# Substitutions in a nanobody designed against an Afipia DUF6894 protein

The target is a DUF6894 domain-containing protein from Afipia.

Target sequence, possibly a single domain: MRFHFNLADGKSVADKGNQDLDDAVQASEVAEEMAGRLLRERPSLAQKGYAIVVNDEEGAEVYRAKLSGRA

Starting nanobody, numbered sequentially along the chain: EVQLQASGGGLVQAGGSLRLSCAASGSININYELAWYRQSPGKERELVAKSWDGDTDYADSVKGRFTISNDAAKNTVDLQMNSLKPEDTAVYYCNAEDIIGSLLGGEDSDVWGQGTQVTVSS

Predicted structure:
């Protein structure tokens, strides 16, 4: 299944953000890993309310991994 | 697909100022980290400044003299260069990196503009 990954509220489309995965559960796991890596590299994002947003081929949001710094 | 075009280079006296501009053909958004690099003859291309979502970083050799900024309305990223030195002479390149593509491990996650020559005379 093709999924689209974006940073922000899902309105931006990254040219390289597409990936074929088994299902939405796998896509959610990928999104959480991306969010974690990005936060480790750029801790300031935790204060801006961003998320890694995942959409399916129909454009529906299927998952959102918040870049949360509260831990 | 984003395409970049750098402009604003030229000849300037030491101590002078110059403003480089990088125009993008596609929307520049939060998914892109923007940078200026430079390359002098016989040397490797080096990072000068980078910017992402208001966070900036500079090479030590240009701190306090150069400022990177972007204008979302004009879809440009600019480099203001003050107190120029002959050592700043180089071809300057702008770069945009797709952050999401890079995190997914994709090849060719970034885009380079053509260079613009900056020459600082003593």
């Amino acid at each position: 299944m093709r999924f689209h990954f974006n940073l922000a509220d899902g309105k931006s489309v990254a040219d390289k953000g597409n990936q074929d995965l088994d299902d939405a559960v796998q896509a959610s796991e990928v999104a959480e890993e991306m969010a974690g890596r990005l936060l480790r590299e750029r801790p300031s994002l935790a204060q801006k309310g961003y998320a890694i947003v995942v959409n399916d081929e129909e454009g529906a949001e299927v998952y959102r991994a918040k870049l949360s710094g509260r831990a | 697909e984003v395409q970049l075009q750098a402009s604003g280079g030229g000849l300037v006296q030491a101590g002078g100022s110059l403003r480089l501009s990088c125009a993008a053909s596609g929307s520049i958004n939060i998914n892109y980290e923007l940078a200026w690099y430079r390359q002098s003859p016989g040397k490797e291309r080096e990072l000068v400044a980078k910017s992402w979502d208001g966070d900036t970083d500079y090479a030590d050799s240009v701190k306090g003299r150069f400022t990177i900024s972007n204008d979302a309305a004009k879809n440009t990223v600019d480099l203001q260069m003050n107190s120029l030195k002959p050592e700043d002479t180089a071809v300057y390149y702008c770069n945009a990196e797709d952050i999401i593509g890079s995190l997914l491990g994709g090849e060719d996650s970034d885009v380079w503009g053509q260079g613009t020559q900056v020459t600082v005379s003593s």

All structures and binding effects here are computed estimates that only experiments could confirm.

## Trial 1

Binder D108, in CDR3, hydrogen-bonds through its backbone to target K16. How would you rate D108F as a modification to binding?

Prediction: Harmful, most likely. The variant has no reliable bound position, so the starting design remains the parent sequence, the best so far. Phenylalanine could make the same backbone bond, so that contact alone does not explain the loss.

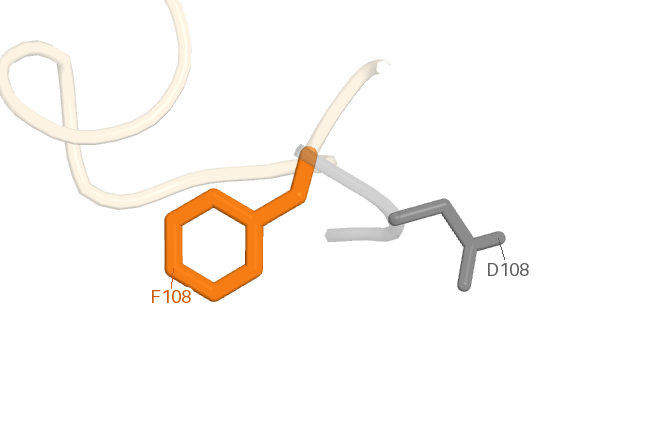
D108F is shown with the old side chain gray and the new one orange; target residues, blue in close-ups, are too distant to appear. Only one of the repeated predictions is pictured each time, with dashes for its possible hydrogen bonds; the description keeps to bonds found in a majority of the models.

## Trial 2

Does D108L, which puts leucine where the binder's backbone bonds to target K16, favour binding or disfavour it?

Prediction: Disfavours it. The binder again cannot be placed with confidence. Since two hydrophobic replacements fare worse, aspartate may help maintain the loop's shape or complement the nearby lysine's charge.

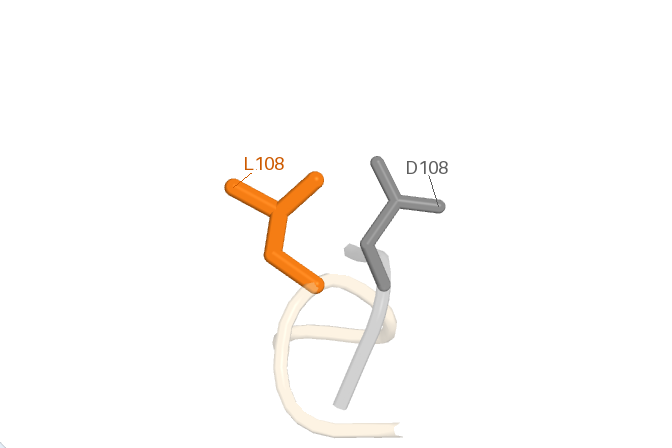
D108L is shown with no target residue in range.

## Trial 3

Binder D53 forms a salt bridge with target K48 and a hydrogen bond with Y50, while binder D55 hydrogen-bonds to target S44. In CDR3, G101 grazes target K16, and L103 rests against target M34, R37 and L38. Would D53Q/D55E/G101R/L103V bind less well than the parent sequence?

Prediction: Yes, less well. No dependable complex emerges. Losing the salt bridge and shortening the leucine are plausible causes, but their effects cannot be separated.

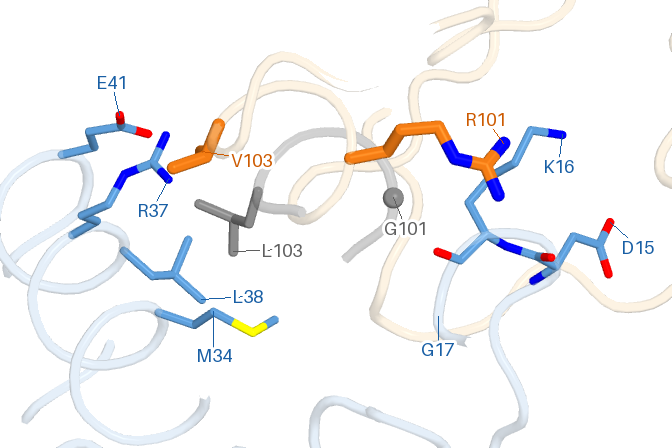
L103V and G101R are overlaid on the parent's pose, near target K16, M34, R37 and L38.

## Trial 4

Binder N29, in CDR1, lies against target S12. Does N29Y make the binder stick better?

Prediction: No, it makes binding worse. The bound arrangement becomes uncertain, perhaps because an aromatic ring is too bulky for this spot.

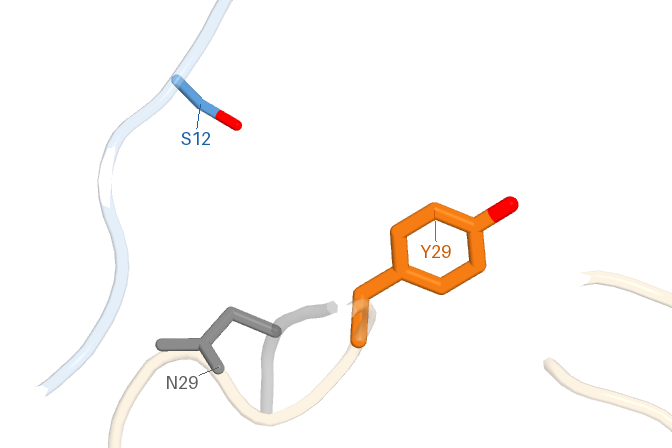
N29Y is shown beside target S12.

## Trial 5

Binder D55, in CDR2, hydrogen-bonds to target S44, while S102 in CDR3 has no lasting contact. What is the binding outcome of D55E/S102R?

Prediction: An improvement, and both substitutions enter the parent sequence. E55 keeps the bond to target S44, and R102 forms a salt bridge with target E41 despite lying near the positive R37. The new charge pair probably helps, although neither substitution is tested alone.

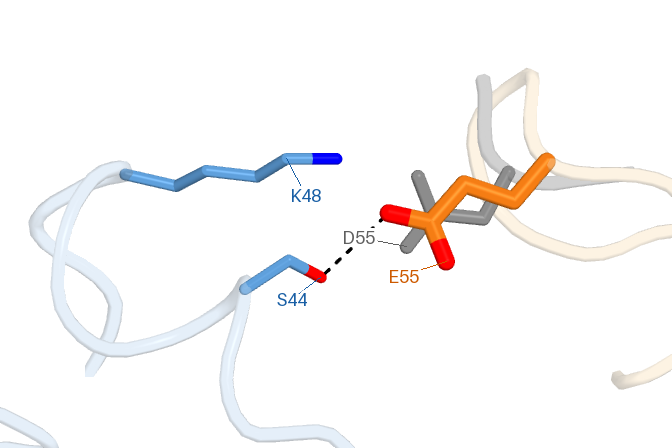
D55E is shown with target S44 and K48.

## Trial 6

Binder S109, in CDR3, makes no consistent contact with the target. How would you rate S109Y?

Prediction: Neutral, most likely, and the parent sequence is unchanged. The tyrosine only brushes target K16, presumably burying too little surface to matter.

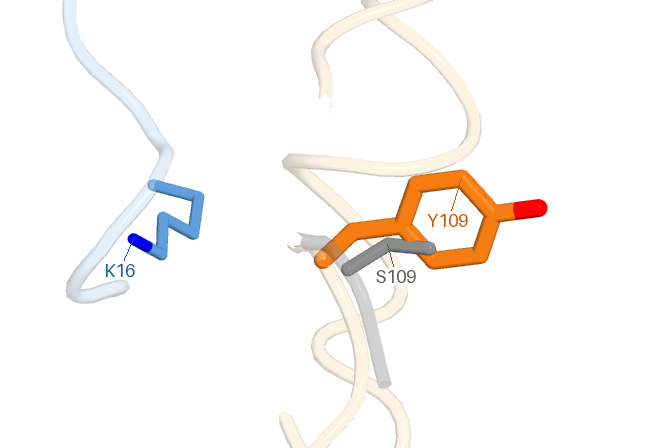
S109Y is shown near target K16.

## Trial 7

Binder N31 hydrogen-bonds to target N6, and binder E55 to target S44. The binder's W52 lies against target L7, R42 and L45, and its L103 against target M34, R37 and L38. Does N31Q/W52D/E55T/L103A favour binding or disfavour it?

Prediction: Strongly disfavours it. No convincing binding mode remains. Aspartate and alanine remove much of the nonpolar surface that covers the target's helical residues, a likely cause, though the other substitutions may contribute.

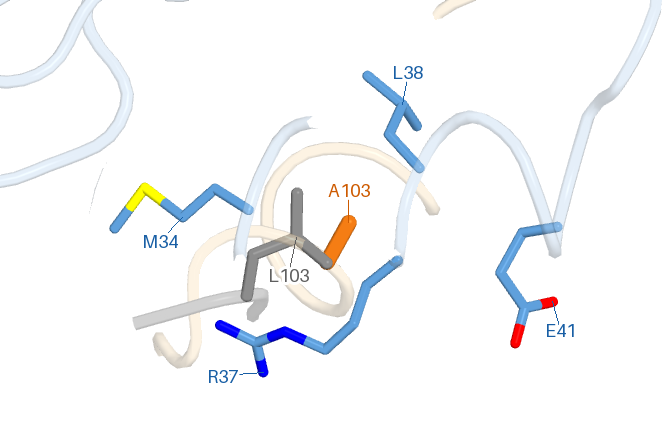
L103A is shown with target M34, R37, L38 and E41.

## Trial 8

Binder D98, in CDR3, hydrogen-bonds to the backbone of target D15 and K16 and leans on K16. Would D98P bind less well than the parent sequence?

Prediction: Yes, less well. P98 makes no persistent contact. Its side chain cannot form hydrogen bonds, so the loop probably loses a tether to the target's backbone, and the rigid ring may also bend it.

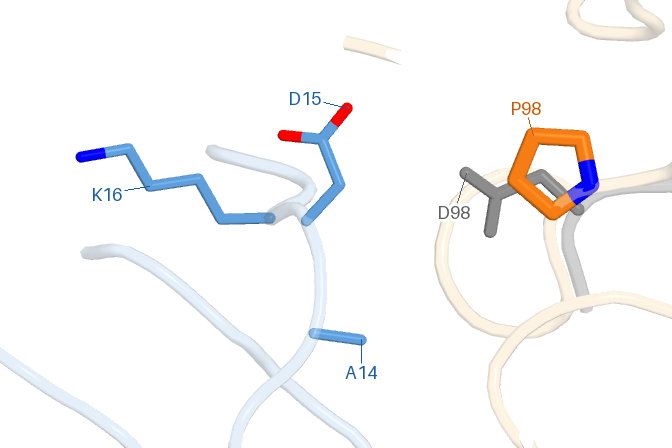
D98P is shown with target A14, D15 and K16.

## Trial 9

Binder I30 contacts target L7, D9 and Y50, and binder I99 skims target L38. Further along CDR3, L103 covers target M34, R37 and L38, while L104 meets target F5, G17 and M34. Does I30L/I99L/L103F/L104Y make the binder stick better?

Prediction: No, it makes binding much worse. The complex cannot be modelled reliably. All the replacements are largely hydrophobic, which suggests that shape matters too: the aromatic rings may crowd target M34, though no single substitution can be blamed.

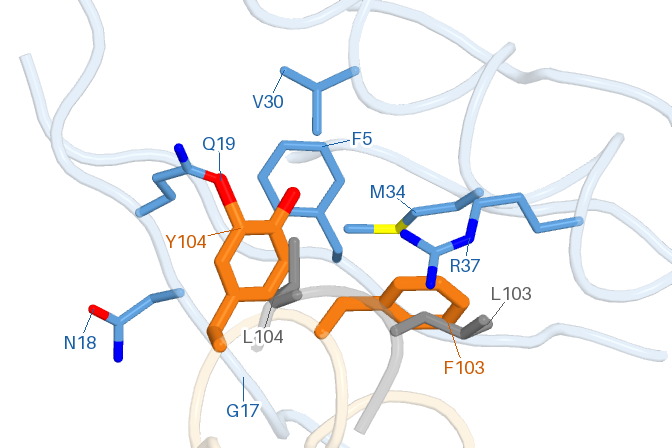
L104Y and L103F are shown with target F5, G17, M34 and R37.

## Trial 10

Binder L104 sits against target F5, G17 and M34. What is the binding outcome of L104R?

Prediction: A reduction. The binder has no well-defined placement. Burying a charged group in this nonpolar patch would cost arginine its contacts with water, which probably makes leucine the better fit.

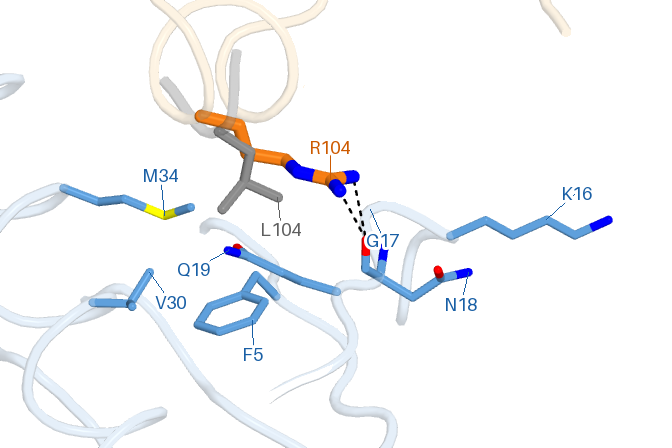
L104R is shown among target F5, G17, V30 and M34.

## Trial 11

Binder N29 touches target S12, and W52 in CDR2 rests on target L7, R42 and L45. In CDR3, D98 bonds to the backbone of target D15 and K16, while S109 has no regular partner. How would you rate N29D/W52H/D98N/S109Y?

Prediction: Beneficial, most likely, and all four join the parent sequence. H52 retains target R42 and L45, N98 keeps the bond to the target K16 backbone, and D29 and Y109 make no stable contact.

Binder N31 shifts from target N6 and A14 to L7, and binder D53 gains contact with target L45. The smaller histidine may let its neighbours settle closer, but the gain belongs to the whole set.

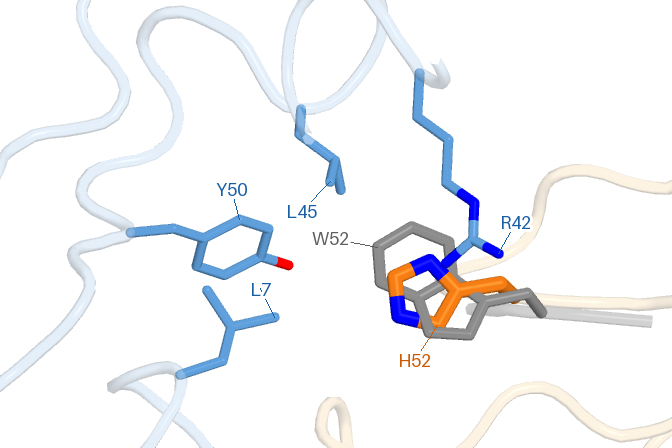
W52H is shown with target L7, R42, L45 and Y50.

## Trial 12

Binder N98 lies against target K16 and hydrogen-bonds to its backbone. Does N98Y favour binding or disfavour it?

Prediction: Disfavours it. Y98 hydrogen-bonds to target N6 and touches A14 and K16, but gives up the backbone bond. As with proline, the result suggests that this short polar link is hard to replace.

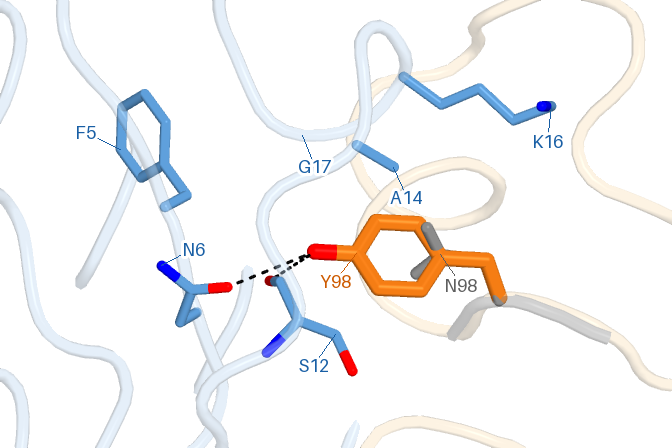
N98Y is shown with target N6, A14 and K16.

## Trial 13

Binder G101, in CDR3, makes only glancing contact with target K16. Would G101L bind less well than the parent sequence?

Prediction: No, it would bind better, and it is carried forward. L101 merely brushes target K16 and G17, while binder E97 gains a salt bridge with target R42. With so little direct packing, the benefit may come from restraining the loop by replacing a flexible glycine.

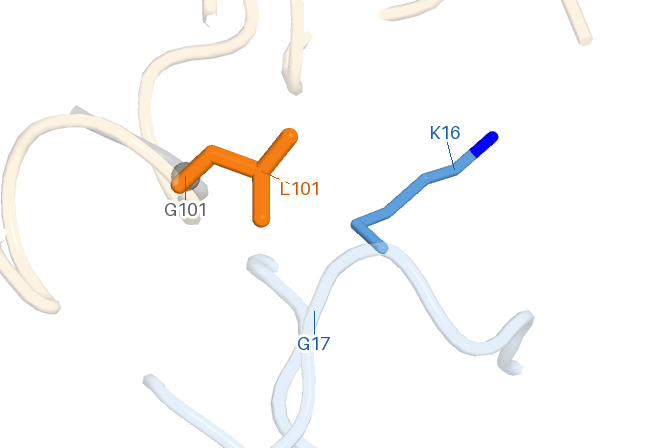
G101L is shown beside target K16 and G17.

## Trial 14

Binder L101 lightly touches target K16 and G17. Does L101E make the binder stick better?

Prediction: No, binding stays roughly where it was, and L101 is retained. E101 skims target K16, G17 and N18 without forming a salt bridge. That such different side chains perform alike fits the idea that this position mainly influences loop shape.

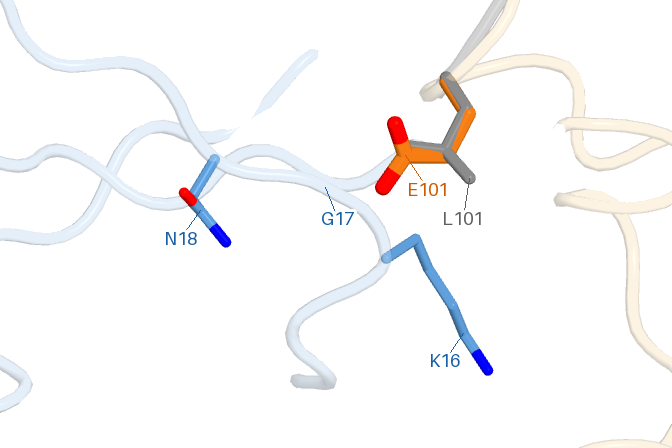
L101E is shown with target K16, G17 and N18.

## Trial 15

Binder D53 lies against target L45 and Y50, with a salt bridge to K48 and a hydrogen bond to Y50. Binder I99 rests on target L38 and R42. What is the binding outcome of D53T/I99M?

Prediction: A reduction. T53 only grazes target L45 and Y50, and M99 keeps target R42 but loses L38. The bridge between binder E97 and target R42 also disappears. Lost charge pairing and looser packing could both contribute.

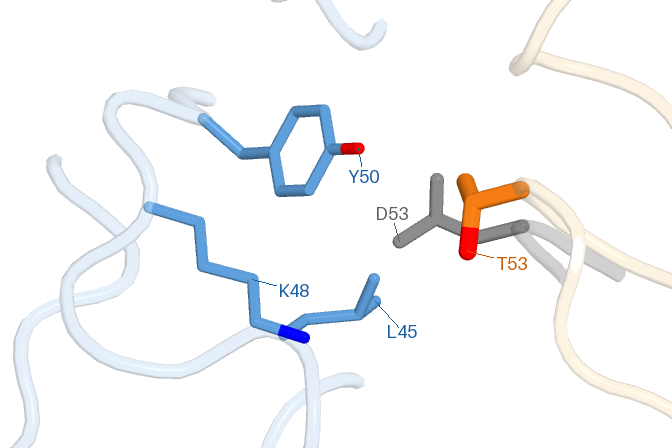
D53T is shown with target L45, K48 and Y50.

## Trial 16

Binder G106, in CDR3, has no sustained contact with the target. How would you rate G106S?

Prediction: Beneficial, most likely, and it becomes part of the parent sequence. S106 has no regular target partner either, so the contacts do not explain the gain. A less flexible loop is one possibility.

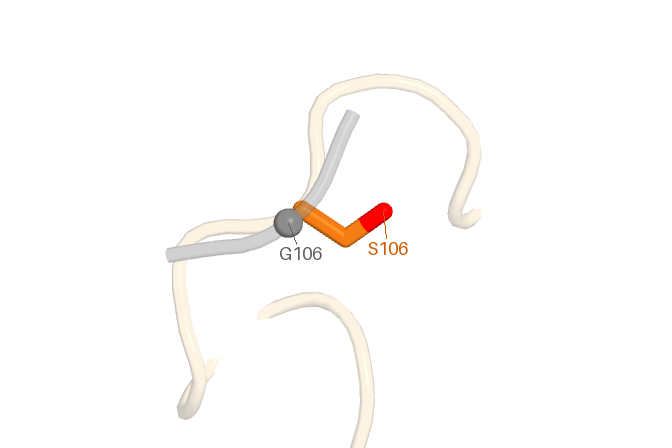
G106S is shown with no target residue near enough to draw.

## Trial 17

In CDR1, D29 now forms a salt bridge with target K16, and I30 touches target L7 and Y50. In CDR3, I100 nestles among target F5, N6, L7, K16 and M34, and L103 covers target M34, R37 and L38. Does D29G/I30V/I100F/L103W favour binding or disfavour it?

Prediction: Disfavours it by a wide margin. No trustworthy bound structure emerges. The larger rings may overfill the space around target M34, while the CDR1 substitutions remove a charge and trim a nonpolar side chain. Their individual costs are unknown.

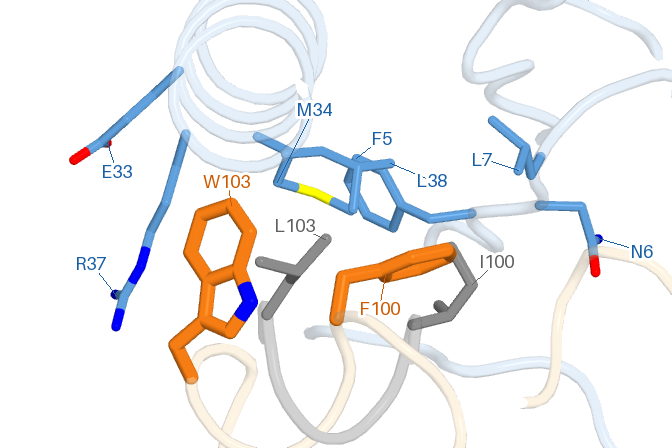
I100F and L103W are shown with target F5, L7, M34, R37 and L38.

## Trial 18

Neither binder D57 in CDR2 nor E107 in CDR3 consistently reaches the target. Would D57N/E107D bind less well than the parent sequence?

Prediction: No, about as well, and the pair is not adopted. Both positions still lack firm contacts, although binder H52 gains a hydrogen bond to target R42. These conservative substitutions probably lie too far from the target to matter much.

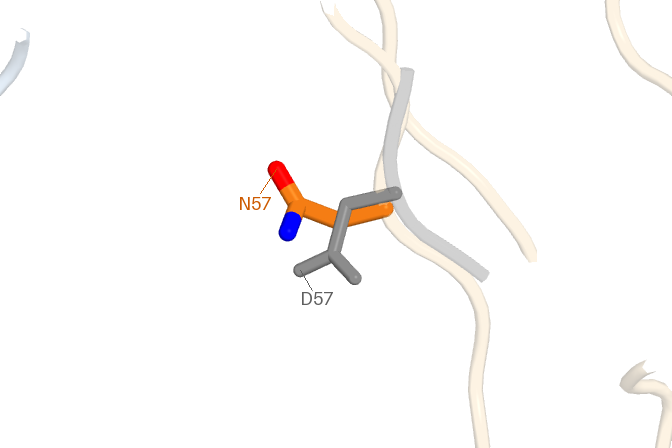
D57N is shown without any neighbouring target residue.

## Trial 19

Binder N98 hydrogen-bonds to the backbone of target K16. Does N98W make the binder stick better?

Prediction: No, it makes binding worse. W98 rests on target A14 without the backbone bond, and the salt bridges from binder D29 to target K16 and binder E97 to target R42 are lost. Together with proline and tyrosine, tryptophan points to a preference for a small polar side chain here.

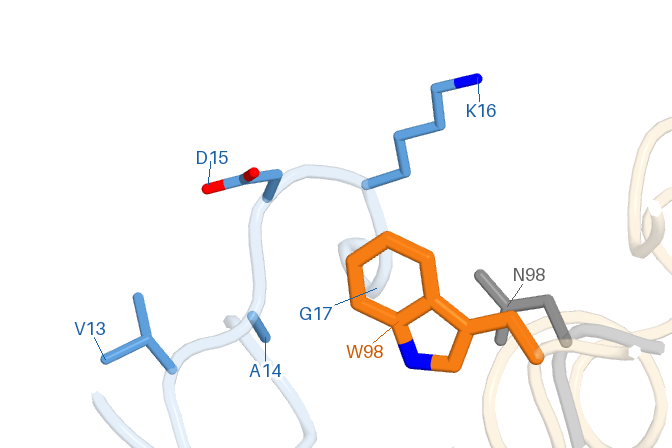
N98W is shown with target A14, D15 and K16.

## The final design

The best design is the parent sequence established in trial 16. It carries N29D/W52H/D55E/D98N/G101L/S102R/G106S/S109Y and is predicted to bind far better than the start, with a confidently modelled interface.

Final sequence: EVQLQASGGGLVQAGGSLRLSCAASGSIDINYELAWYRQSPGKERELVAKSHDGETDYADSVKGRFTISNDAAKNTVDLQMNSLKPEDTAVYYCNAENIILRLLGSEDYDVWGQGTQVTVSS

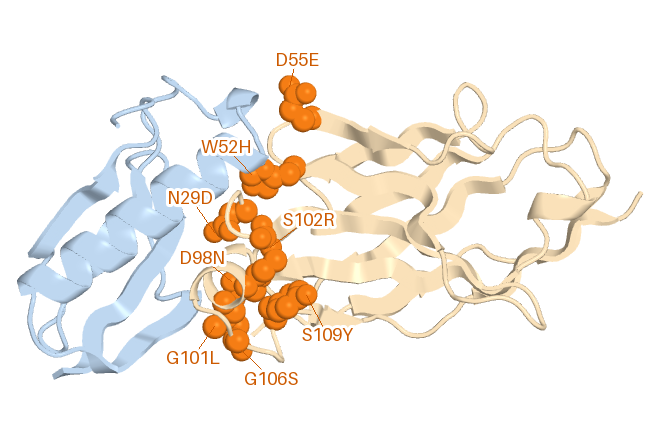
The final complex is shown with the target pale blue, the binder pale orange and the side chains that differ from the start as orange spheres.

## What this target wants from a binder

The predictions favour an aliphatic core in CDR3. Binder I100, L103 and L104 surround target M34 and extend to F5, L7 and L38. Binder I99 adds packing against target L38 and R42, as does binder I30 against target L7 and Y50.

Around this core, they favour short polar side chains that reach the target's backbone: binder N31 at target L7, and asparagine or aspartate at binder position 98 for target K16. The modelled salt bridges join binder D29 to target K16, binder E33 and E97 to target R42, binder D53 to target K48, and binder R102 to target E41. Histidine suffices at binder position 52 to cover target R42 and L45. Replacing the binder's glycines at 101 (with leucine or glutamate) and 106 (with serine) is also favoured, possibly because it steadies CDR3.

In the binder, the predictions disfavour proline or large aromatics at 98, arginine at 104, tyrosine at 29, and phenylalanine or leucine at 108. Resizing L103, putting rings at 100 or 104, and removing the charge of D53 also look risky, although that evidence comes only from combined substitutions.